The target is a DUF3168 domain-containing protein from Roseibium.

Target sequence: MSGPSAELALRKALLARLNGSGVLSAQMGPEGICDVPARGQAFPFLSLEALGSKPLLSDPSEGLVHDLRLQVLSRAPSRDEVLTLMEEASGQILDGALTLDGHHLVGLQLSGRSTALMRDGRTFRGVIELRAVTEPLV

Starting nanobody, numbered sequentially along the chain: QVQLQESGGGLVQAGGSLRLSCAASGNTSSLFLMGWYRQAPGKEREFVAAIATSGYTIYADSVKGRFTISRDNAKNTVYLQMNSLKPEDTAVYYCASLARRYWGQGTQVTVSS

In silico complex, binder last:
Amino acid sequence: MSGPSAELALRKALLARLNGSGVLSAQMGPEGICDVPARGQAFPFLSLEALGSKPLLSDPSEGLVHDLRLQVLSRAPSRDEVLTLMEEASGQILDGALTLDGHHLVGLQLSGRSTALMRDGRTFRGVIELRAVTEPLV
Amino acid sequence: QVQLQESGGGLVQAGGSLRLSCAASGNTSSLFLMGWYRQAPGKEREFVAAIATSGYTIYADSVKGRFTISRDNAKNTVYLQMNSLKPEDTAVYYCASLARRYWGQGTQVTVSS
């Protein structure tokens, strides 16, 4: 019954779900939704910035709580683009259950969103924070 | 809950124009991003255009320069102006809200050569 880790399954399912968005694909292109942005990655893009996991109870074999952070980076002249893309990404992720290979997704919630103009004065960064709870299937 | 009603489809010759409308009713205060999708026979539904309440627009590459999406926030209505139509634009056009939880019934657009 050995399958992918919960973290791997969750990352894979999230990236696949986001790649299914016609809105995101049209604005970001085929390589704009990524785990790690390529050198010279075109704006706008979305990446998985962080994923951390803790046991739900004292024994991780009974389940895990995951905190994930996605980021959207935009060079548009206002934050309208980053806000629009964050709304679409959030909606796409939360539109129905995700299927995880080898795990049951007990819950997935938006835990936070924020935007900021970065220190370079020209890049807007949008952050989407998610909380997921998983259990082993078997 | 939200209901979406498309109108304005029909038969048009290649090179012609049509304007589609999508009227939203119900709890429309949550409709930040609205858009149009289309599905041709035997093909998967594909993205066409989207517009946020701010007026920010996104277009599929296949329609850029020919289609214009707009919205009237006071009327909760989104429009798709389709110019320079081609036979490959033939499809059922669906209005959609963010997260695709709300879909219209679709309106047929047929472009004859």
């Amino acid at each position: 019954m050995s399958g992918p880790s919960a973290e791997l399954a969750l990352r894979k399912a999230l990236l696949a779900r986001l790649n299914g968005s016609g809105v995101l694909s049209a604005q970001m292109g085929p390589e704009g939704i990524c785990d790690v942005p390529a050198r010279g990655q075109a704006f706008p893009f979305l990446s998985l910035e962080a994923l951390g996991s803790k046991p739900l109870l004292s024994d991780p074999s009974e389940g895990l709580v995951h905190d994930l952070r996605l980021q959207v980076l935009s060079r548009a002249p206002s934050r309208d683009e980053v806000l629009t893309l964050m709304e679409e990404a959030s909606g796409q992720i939360l539109d129905g259950a995700l299927t995880l290979d080898g795990h049951h997704l007990v819950g997935l919630q938006l835990s936070g969103r924020s935007t900021a103009l970065m220190r370079d004065g020209r890049t807007f960064r949008g952050v989407i924070e998610l909380r997921a709870v998983t259990e082993p299937l078997v | 809950q939200v209901q979406l009603q498309e109108s304005g489809g029909g038969l048009v010759q290649a090179g012609g124009s049509l304007r589609l409308s999508c009227a939203a009713s119900g709890n429309t205060s949550s409709l930040f991003l609205m858009g149009w999708y289309r599905q041709a026979p035997g093909k998967e539904r594909e993205f066409v255009a989207a517009i946020a309440t701010s007026g920010y627009t996104i277009y599929a590459d296949s329609v850029k320069g020919r289609f214009t999406i707009s919205r009237d926030n006071a009327k909760n209505t989104v429009y798709l102006q389709m110019n320079s139509l081609k036979p490959e634009d033939t499809a059922v056009y669906y209005c959609a809200s963010l997260a695709r939880r709300y879909w219209g019934q679709g309106t047929q657009v047929t472009v004859s050569s």

All structures here are computer models, so read every effect on binding as a prediction, not a measurement.

Q: Should the nanobody's Ser54→Gly variant be considered a downgrade from the baseline, the starting design?

A: Yes, a predicted downgrade. Ser54, in CDR2, only grazes the target's Asp80, and glycine makes no lasting contact. CDR3 shifts too: the binder's Arg101 gains contacts with the target's Glu88, Gln92 and Asp95, while Ala99 loses its packing on Gly91 and Arg100 its hydrogen bond to Gln92. Glycine may make CDR2 too flexible, though the contacts do not settle the cause. Ser54 stays.

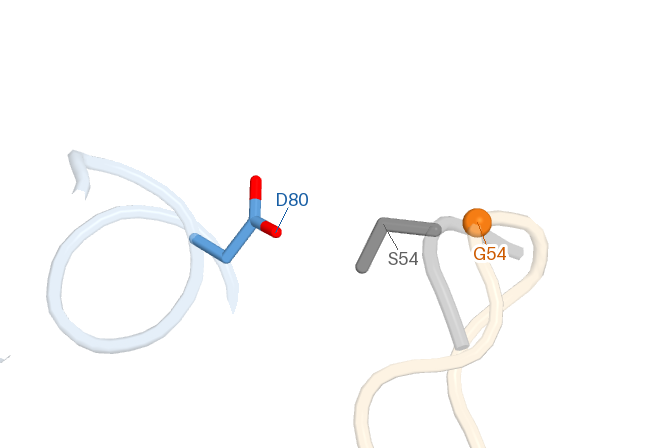
Ser54→Gly beside the target's Asp80, with the old side chain in gray, the new in orange and target residues in blue, as in all close-ups. In every panel, a dashed line is a polar contact in that particular model; only those that persist from model to model count as bonds in the text.

Q: True or false: compared with the baseline, Ser29→Phe, Tyr56→Leu and Ala99→Ser together change predicted binding very little.

A: False; predicted binding improves. In CDR2, Tyr56 hydrogen-bonds to the target's Gln27 and Glu81 and packs on Glu81 and Thr84. Leucine gives up those bonds but keeps the packing and extends it to Asp80, which the binder's Ser54 now rests against too.

In CDR3, Ala99 lies against the target's Gly91, whereas serine packs on Glu87 and hydrogen-bonds to it. Position 29, in CDR1, has no steady contact before or after. Closer packing and the new hydrogen bond may both help, but no single swap can be credited. All three enter the baseline.

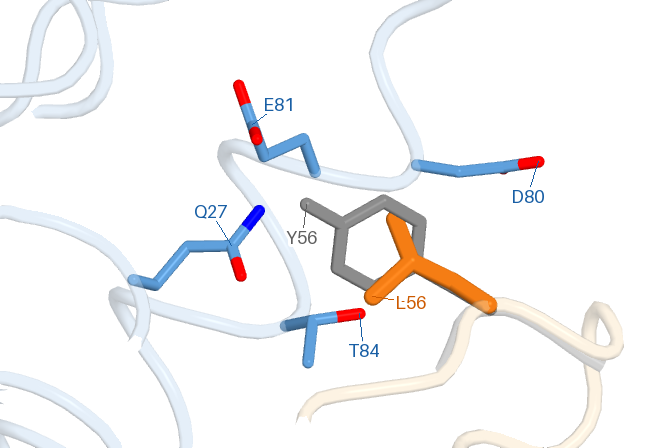
Tyr56→Leu with the target's Gln27, Asp80, Glu81 and Thr84.

Q: In the model, does Leu98→Val tighten or loosen the complex?

A: It tightens the modelled complex. Either side chain at this CDR3 position merely brushes the target's Val23 and Glu88, so the visible changes lie elsewhere. The binder's Arg101 gains a hydrogen bond to the backbone of the target's Glu88, packing on Gln92 and a salt bridge with Asp95. Meanwhile, the binder's Phe32 and Ala52 lose packing on the target's Leu83 and Thr84, respectively. The shorter, branched valine may set the loop in a shape that presents Arg101 better. Val98 is carried forward.

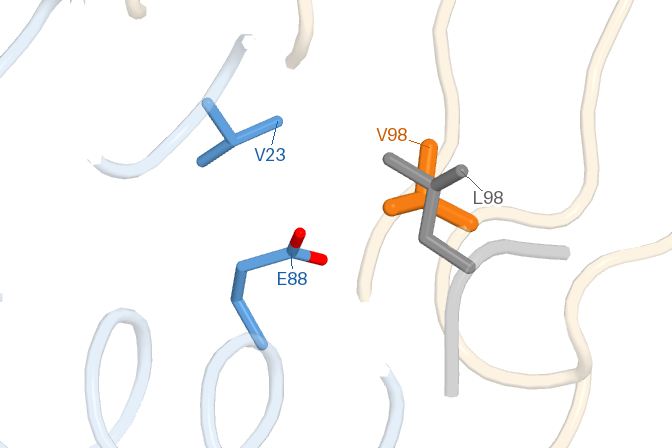
Leu98→Val near the target's Val23 and Glu88.

Q: Is the variant with Phe29→Tyr, Phe32→Met and Ile58→Val a downgrade from the baseline?

A: Yes, a large predicted downgrade, with no reliable placement on the target. In the baseline, CDR1's Phe29 now packs on the target's Glu87, Phe32 on Thr84 and Glu87, and CDR2's Ile58 on Gln27. The swaps add a hydroxyl, trade a rigid ring for a flexible chain and remove a methyl group. Any of these could disturb the fit, and none is adopted.

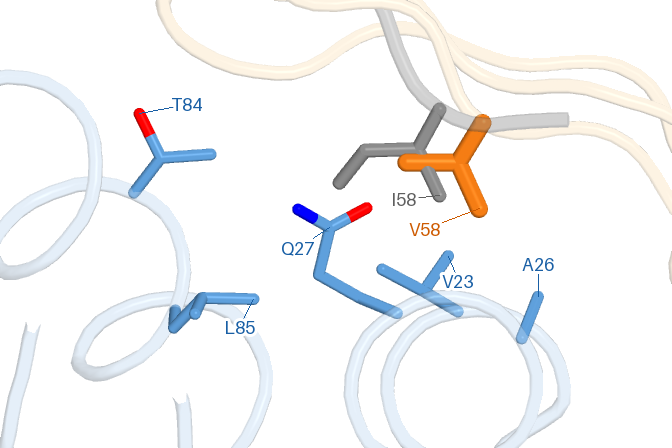
Ile58→Val with the target's Val23, Ala26, Gln27, Thr84 and Leu85.

Q: True or false: Arg100→Ser makes little difference to predicted binding.

A: False; binding is predicted to improve. This CDR3 arginine began with a salt bridge to the target's Glu88 and a hydrogen bond to Gln92, but in the current baseline it has no steady contact. Serine has none either, and the binder's Arg101 loses its salt bridge with the target's Asp95, so the contacts do not explain the gain. Perhaps removing a long, unused charged side chain helps the loop settle. Ser100 joins the baseline.

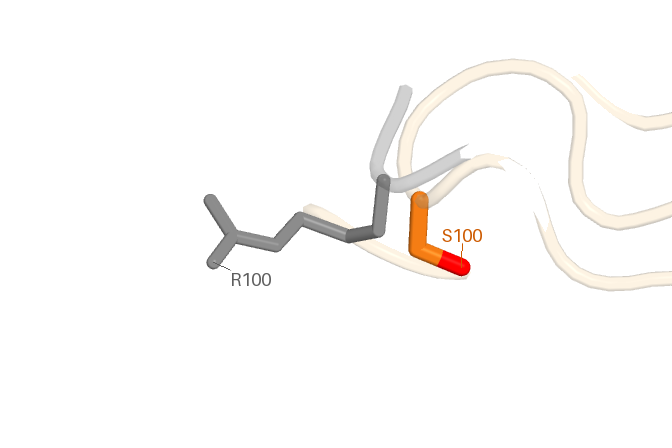
Arg100→Ser, with no target residue close enough to be drawn.

Q: Does Arg101→Lys tighten or loosen the modelled complex?

A: It loosens the modelled complex considerably. Arg101, in CDR3, forms a salt bridge with the target's Glu88, hydrogen-bonds to the backbone of Glu88 and Gly91, and packs along Gly91, Gln92 and Asp95. Lysine keeps the salt bridge and the Asp95 contact and hydrogen-bonds to Gln92, but loses both backbone bonds. Positive charge alone seems insufficient: arginine's flat guanidinium group can donate hydrogen bonds over a wider span than lysine's amine. Arg101 stays.

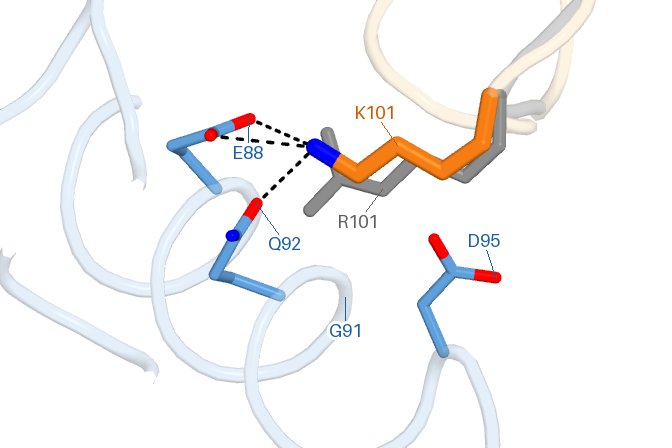
Arg101→Lys with the target's Glu88, Gly91, Gln92 and Asp95.

Q: Should Leu33→Ile, Leu56→Met and Val98→Leu, taken together, count as a downgrade?

A: Yes, a steep predicted downgrade. In CDR1, Leu33 packs on the target's Thr84, and isoleucine also reaches Glu87 and Glu88. Methionine at 56 keeps leucine's contacts with Glu81 and Thr84 and adds Gln27. Position 98 still only skims Val23 and Glu88.

Touching more residues evidently need not mean fitting better. Restoring Leu98 undoes an earlier gain and may contribute, but the three effects cannot be separated. The baseline stands.

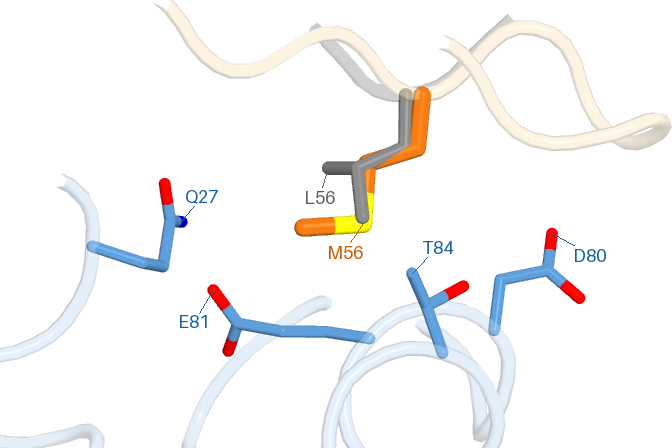
Leu56→Met with the target's Gln27, Asp80, Glu81 and Thr84.

Q: True or false: Phe32→Tyr leaves predicted binding about where it was.

A: False; predicted binding deteriorates. The binder's Phe32 lies against Thr84 and Glu87 on a target helix. Tyrosine keeps the Thr84 packing and adds a hydrogen bond there, but no longer packs on Glu87. Accommodating the hydroxyl may shift the ring, costing more than the new bond returns. Phe32 is kept.

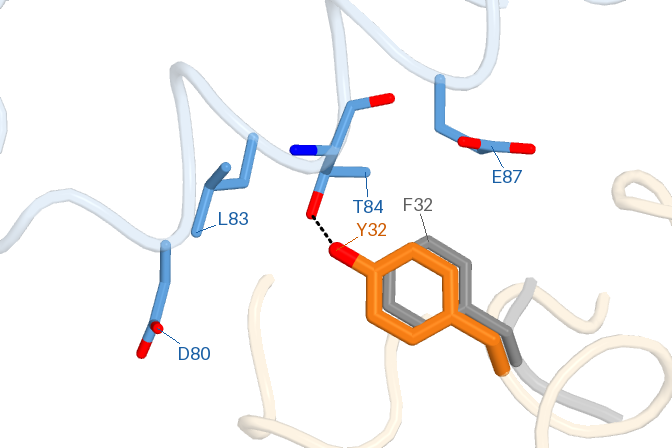
Phe32→Tyr with the target's Asp80, Leu83, Thr84 and Glu87.

Q: In the model, does Leu33→Asn strengthen or weaken the hold on the target?

A: It greatly weakens the predicted hold, and the model finds no convincing bound arrangement. The binder's Leu33 packs on the target's Thr84, whose methyl group suits a nonpolar partner. Asparagine is similar in shape but polar, and its amide would probably pay for shedding water without gaining good hydrogen bonds. Leu33 remains.

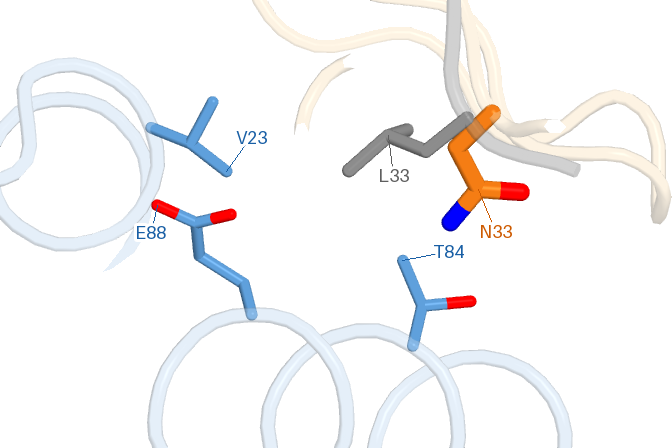
Leu33→Asn, laid onto the baseline's pose, with the target's Val23, Thr84 and Glu88.

Q: Is the variant combining Phe29→Ser, Ile58→Phe and Val98→Leu a step down from the baseline?

A: Yes, a long step down in the prediction, leaving its position on the target uncertain. In this baseline, Phe29 just grazes the target's Glu87, Ile58 packs on Gln27, and Val98 lightly touches Val23 and Glu88. A phenyl ring at 58 might crowd the target, while the other two swaps reverse changes carried forward earlier. The blame cannot be assigned, and all three are dropped.

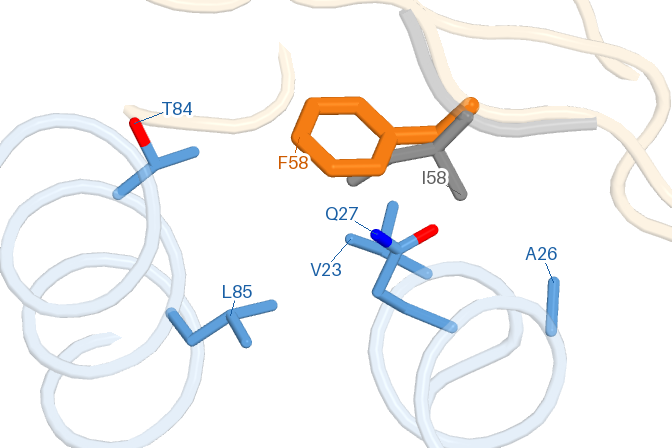
Ile58→Phe, laid onto the baseline's pose, with the target's Val23, Ala26, Gln27, Thr84 and Leu85.

Q: True or false: Phe32→Lys has little effect on predicted binding.

A: False; predicted binding deteriorates sharply, and no dependable complex emerges. Lysine could in principle pair with the target's Glu87, but it removes the broad ring that covers both Glu87 and Thr84. Together with the tyrosine result, this suggests that the position wants a flat, nonpolar face more than a polar or charged group. The binder keeps Phe32.

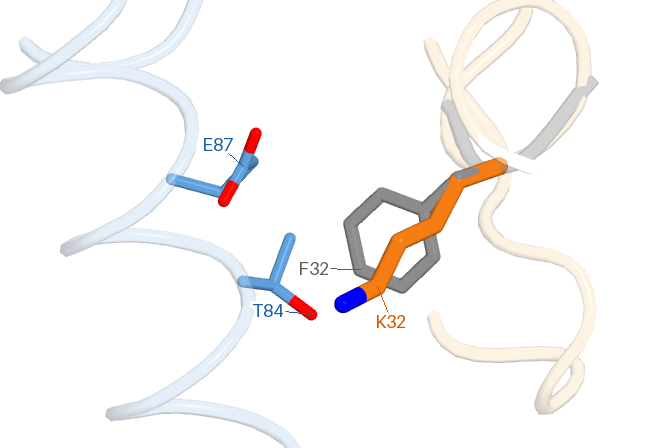
Phe32→Lys, laid onto the baseline's pose, with the target's Thr84 and Glu87.

Q: Does Ser54→Tyr make the modelled complex tighter or looser?

A: It makes the modelled complex looser. The binder's Ser54 packs on the target's Asp80. Tyrosine retains that contact and adds hydrogen bonds to the Asp80 backbone and to Thr84, so the contacts alone do not account for the decline. The ring may be awkward to fit where CDR2 meets the helix. Ser54 is retained.

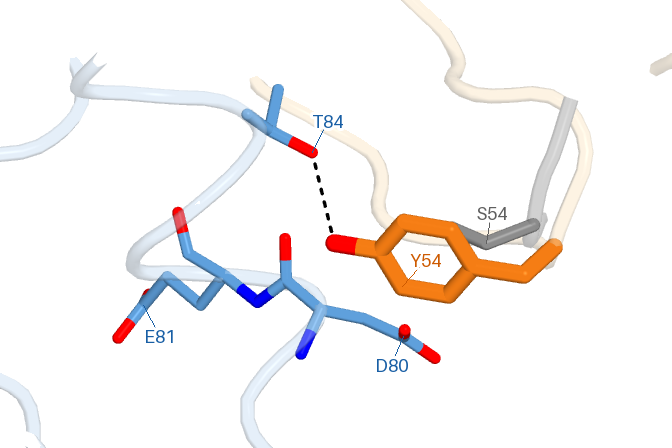
Ser54→Tyr with the target's Asp80, Glu81 and Thr84.

Q: Should the Leu33→Ser variant be considered a downgrade?

A: Yes, a severe predicted downgrade, with no trustworthy docking. Serine is much shorter than leucine and polar, so it probably leaves a gap over the target's Thr84. Since the larger asparagine also fares badly, the likely shared cause is the loss of nonpolar packing. Leu33 stays in the baseline.

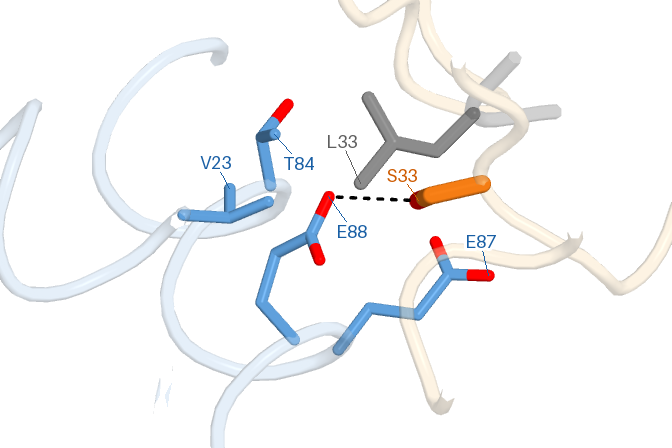
Leu33→Ser, laid onto the baseline's pose, with the target's Val23, Thr84, Glu87 and Glu88.

Q: True or false: Ala52→His hardly alters predicted binding.

A: False; predicted binding falls steeply. Ala52, in CDR2, makes only glancing contact with the target's Thr84. Histidine packs on that threonine, but the binder's Phe32 loses its packing on both Thr84 and Glu87. The added ring appears to displace a more valuable neighbor, so a light contact need not signal spare room. Ala52 is kept.

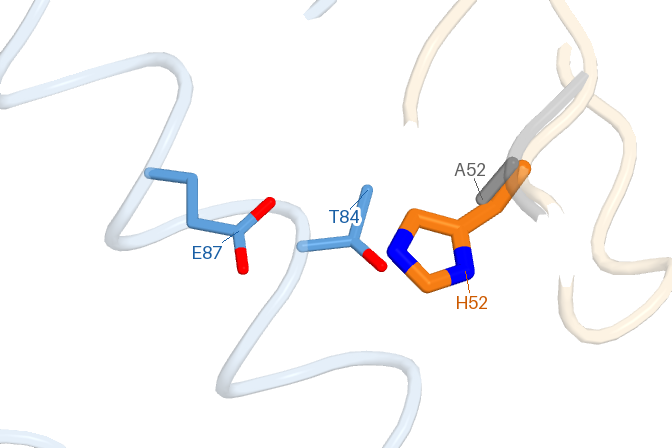
Ala52→His with the target's Thr84 and Glu87.

Q: In the model, does Ser54→Trp tighten or loosen the complex?

A: It loosens the modelled complex substantially. Tryptophan packs on the target's Asp80, as serine does, and adds a hydrogen bond to Thr84. However, the binder's Phe32 comes off Thr84, and Arg101 loses its hydrogen bond to the backbone of the target's Gly91. The bulky indole may shift the whole nanobody. With glycine and tyrosine also predicted to do worse, this spot seems to suit a small side chain over a large one or none. Ser54 remains.

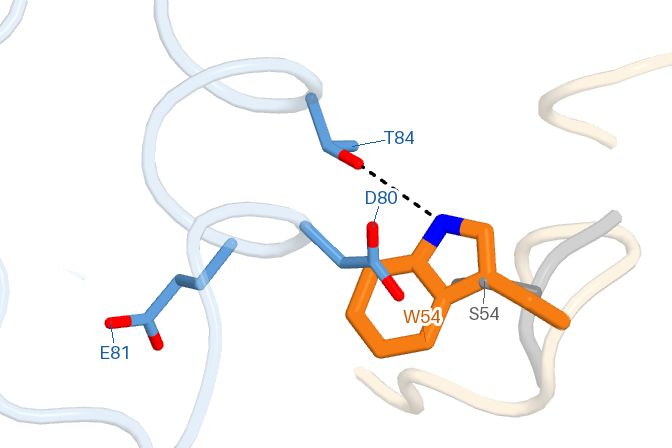
Ser54→Trp with the target's Asp80, Glu81 and Thr84.

Q: Is the variant with Phe29→His, Ser54→Asp and Tyr59→Ile a downgrade from the baseline?

A: Yes, a major predicted downgrade, and the model cannot place it with confidence. In the baseline, Phe29 brushes the target's Glu87, CDR2's Tyr59 brushes Ala26, and Ser54 packs on Asp80. Aspartate at 54 would bring a negative charge close to the target's Asp80 and Glu81. Repulsion is plausible, but the other swaps could matter as well. None is carried forward.

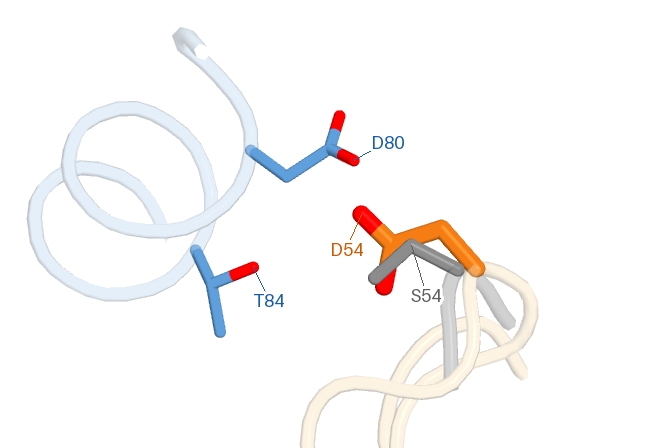
Ser54→Asp, laid onto the baseline's pose, with the target's Asp80 and Thr84.

The best design overall carries Ser29→Phe, Tyr56→Leu, Leu98→Val, Ala99→Ser and Arg100→Ser. It is predicted to bind far better than the starting nanobody, and its interface is modelled with confidence.

Final sequence: QVQLQESGGGLVQAGGSLRLSCAASGNTFSLFLMGWYRQAPGKEREFVAAIATSGLTIYADSVKGRFTISRDNAKNTVYLQMNSLKPEDTAVYYCASVSSRYWGQGTQVTVSS

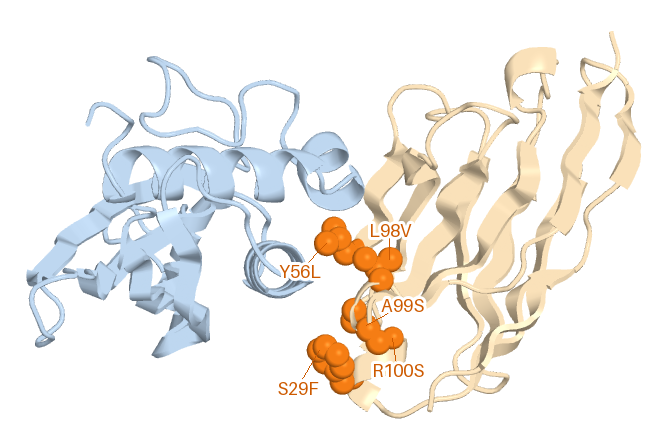
The whole final complex, with the target in pale blue, the binder in pale orange and side chains that differ from the start as orange spheres.

For this largely helical, acidic site, the predictions favor nonpolar packing around the target's Thr84, supplied by the binder's Phe32, Leu33 and Leu56. They also favor arginine at binder position 101, where it pairs with the target's Glu88 and hydrogen-bonds to the backbone of Glu88 and Gly91. The binder's Ile58 rests on the target's Gln27 and its framework Phe47 on Gly22, Val23 and Ala26, although neither is tested alone.

The predictions prefer small binder residues beside this core, Ala52 near Thr84 and Ser54 against Asp80, along with Val98 and Ser100 in CDR3. They argue against polar or charged replacements at 32 and 33, bulky rings at 52 and 54, glycine at 54 and lysine at 101. Above all, they disfavor extra contacts that come at the expense of Phe32's packing or Arg101's backbone hydrogen bonds.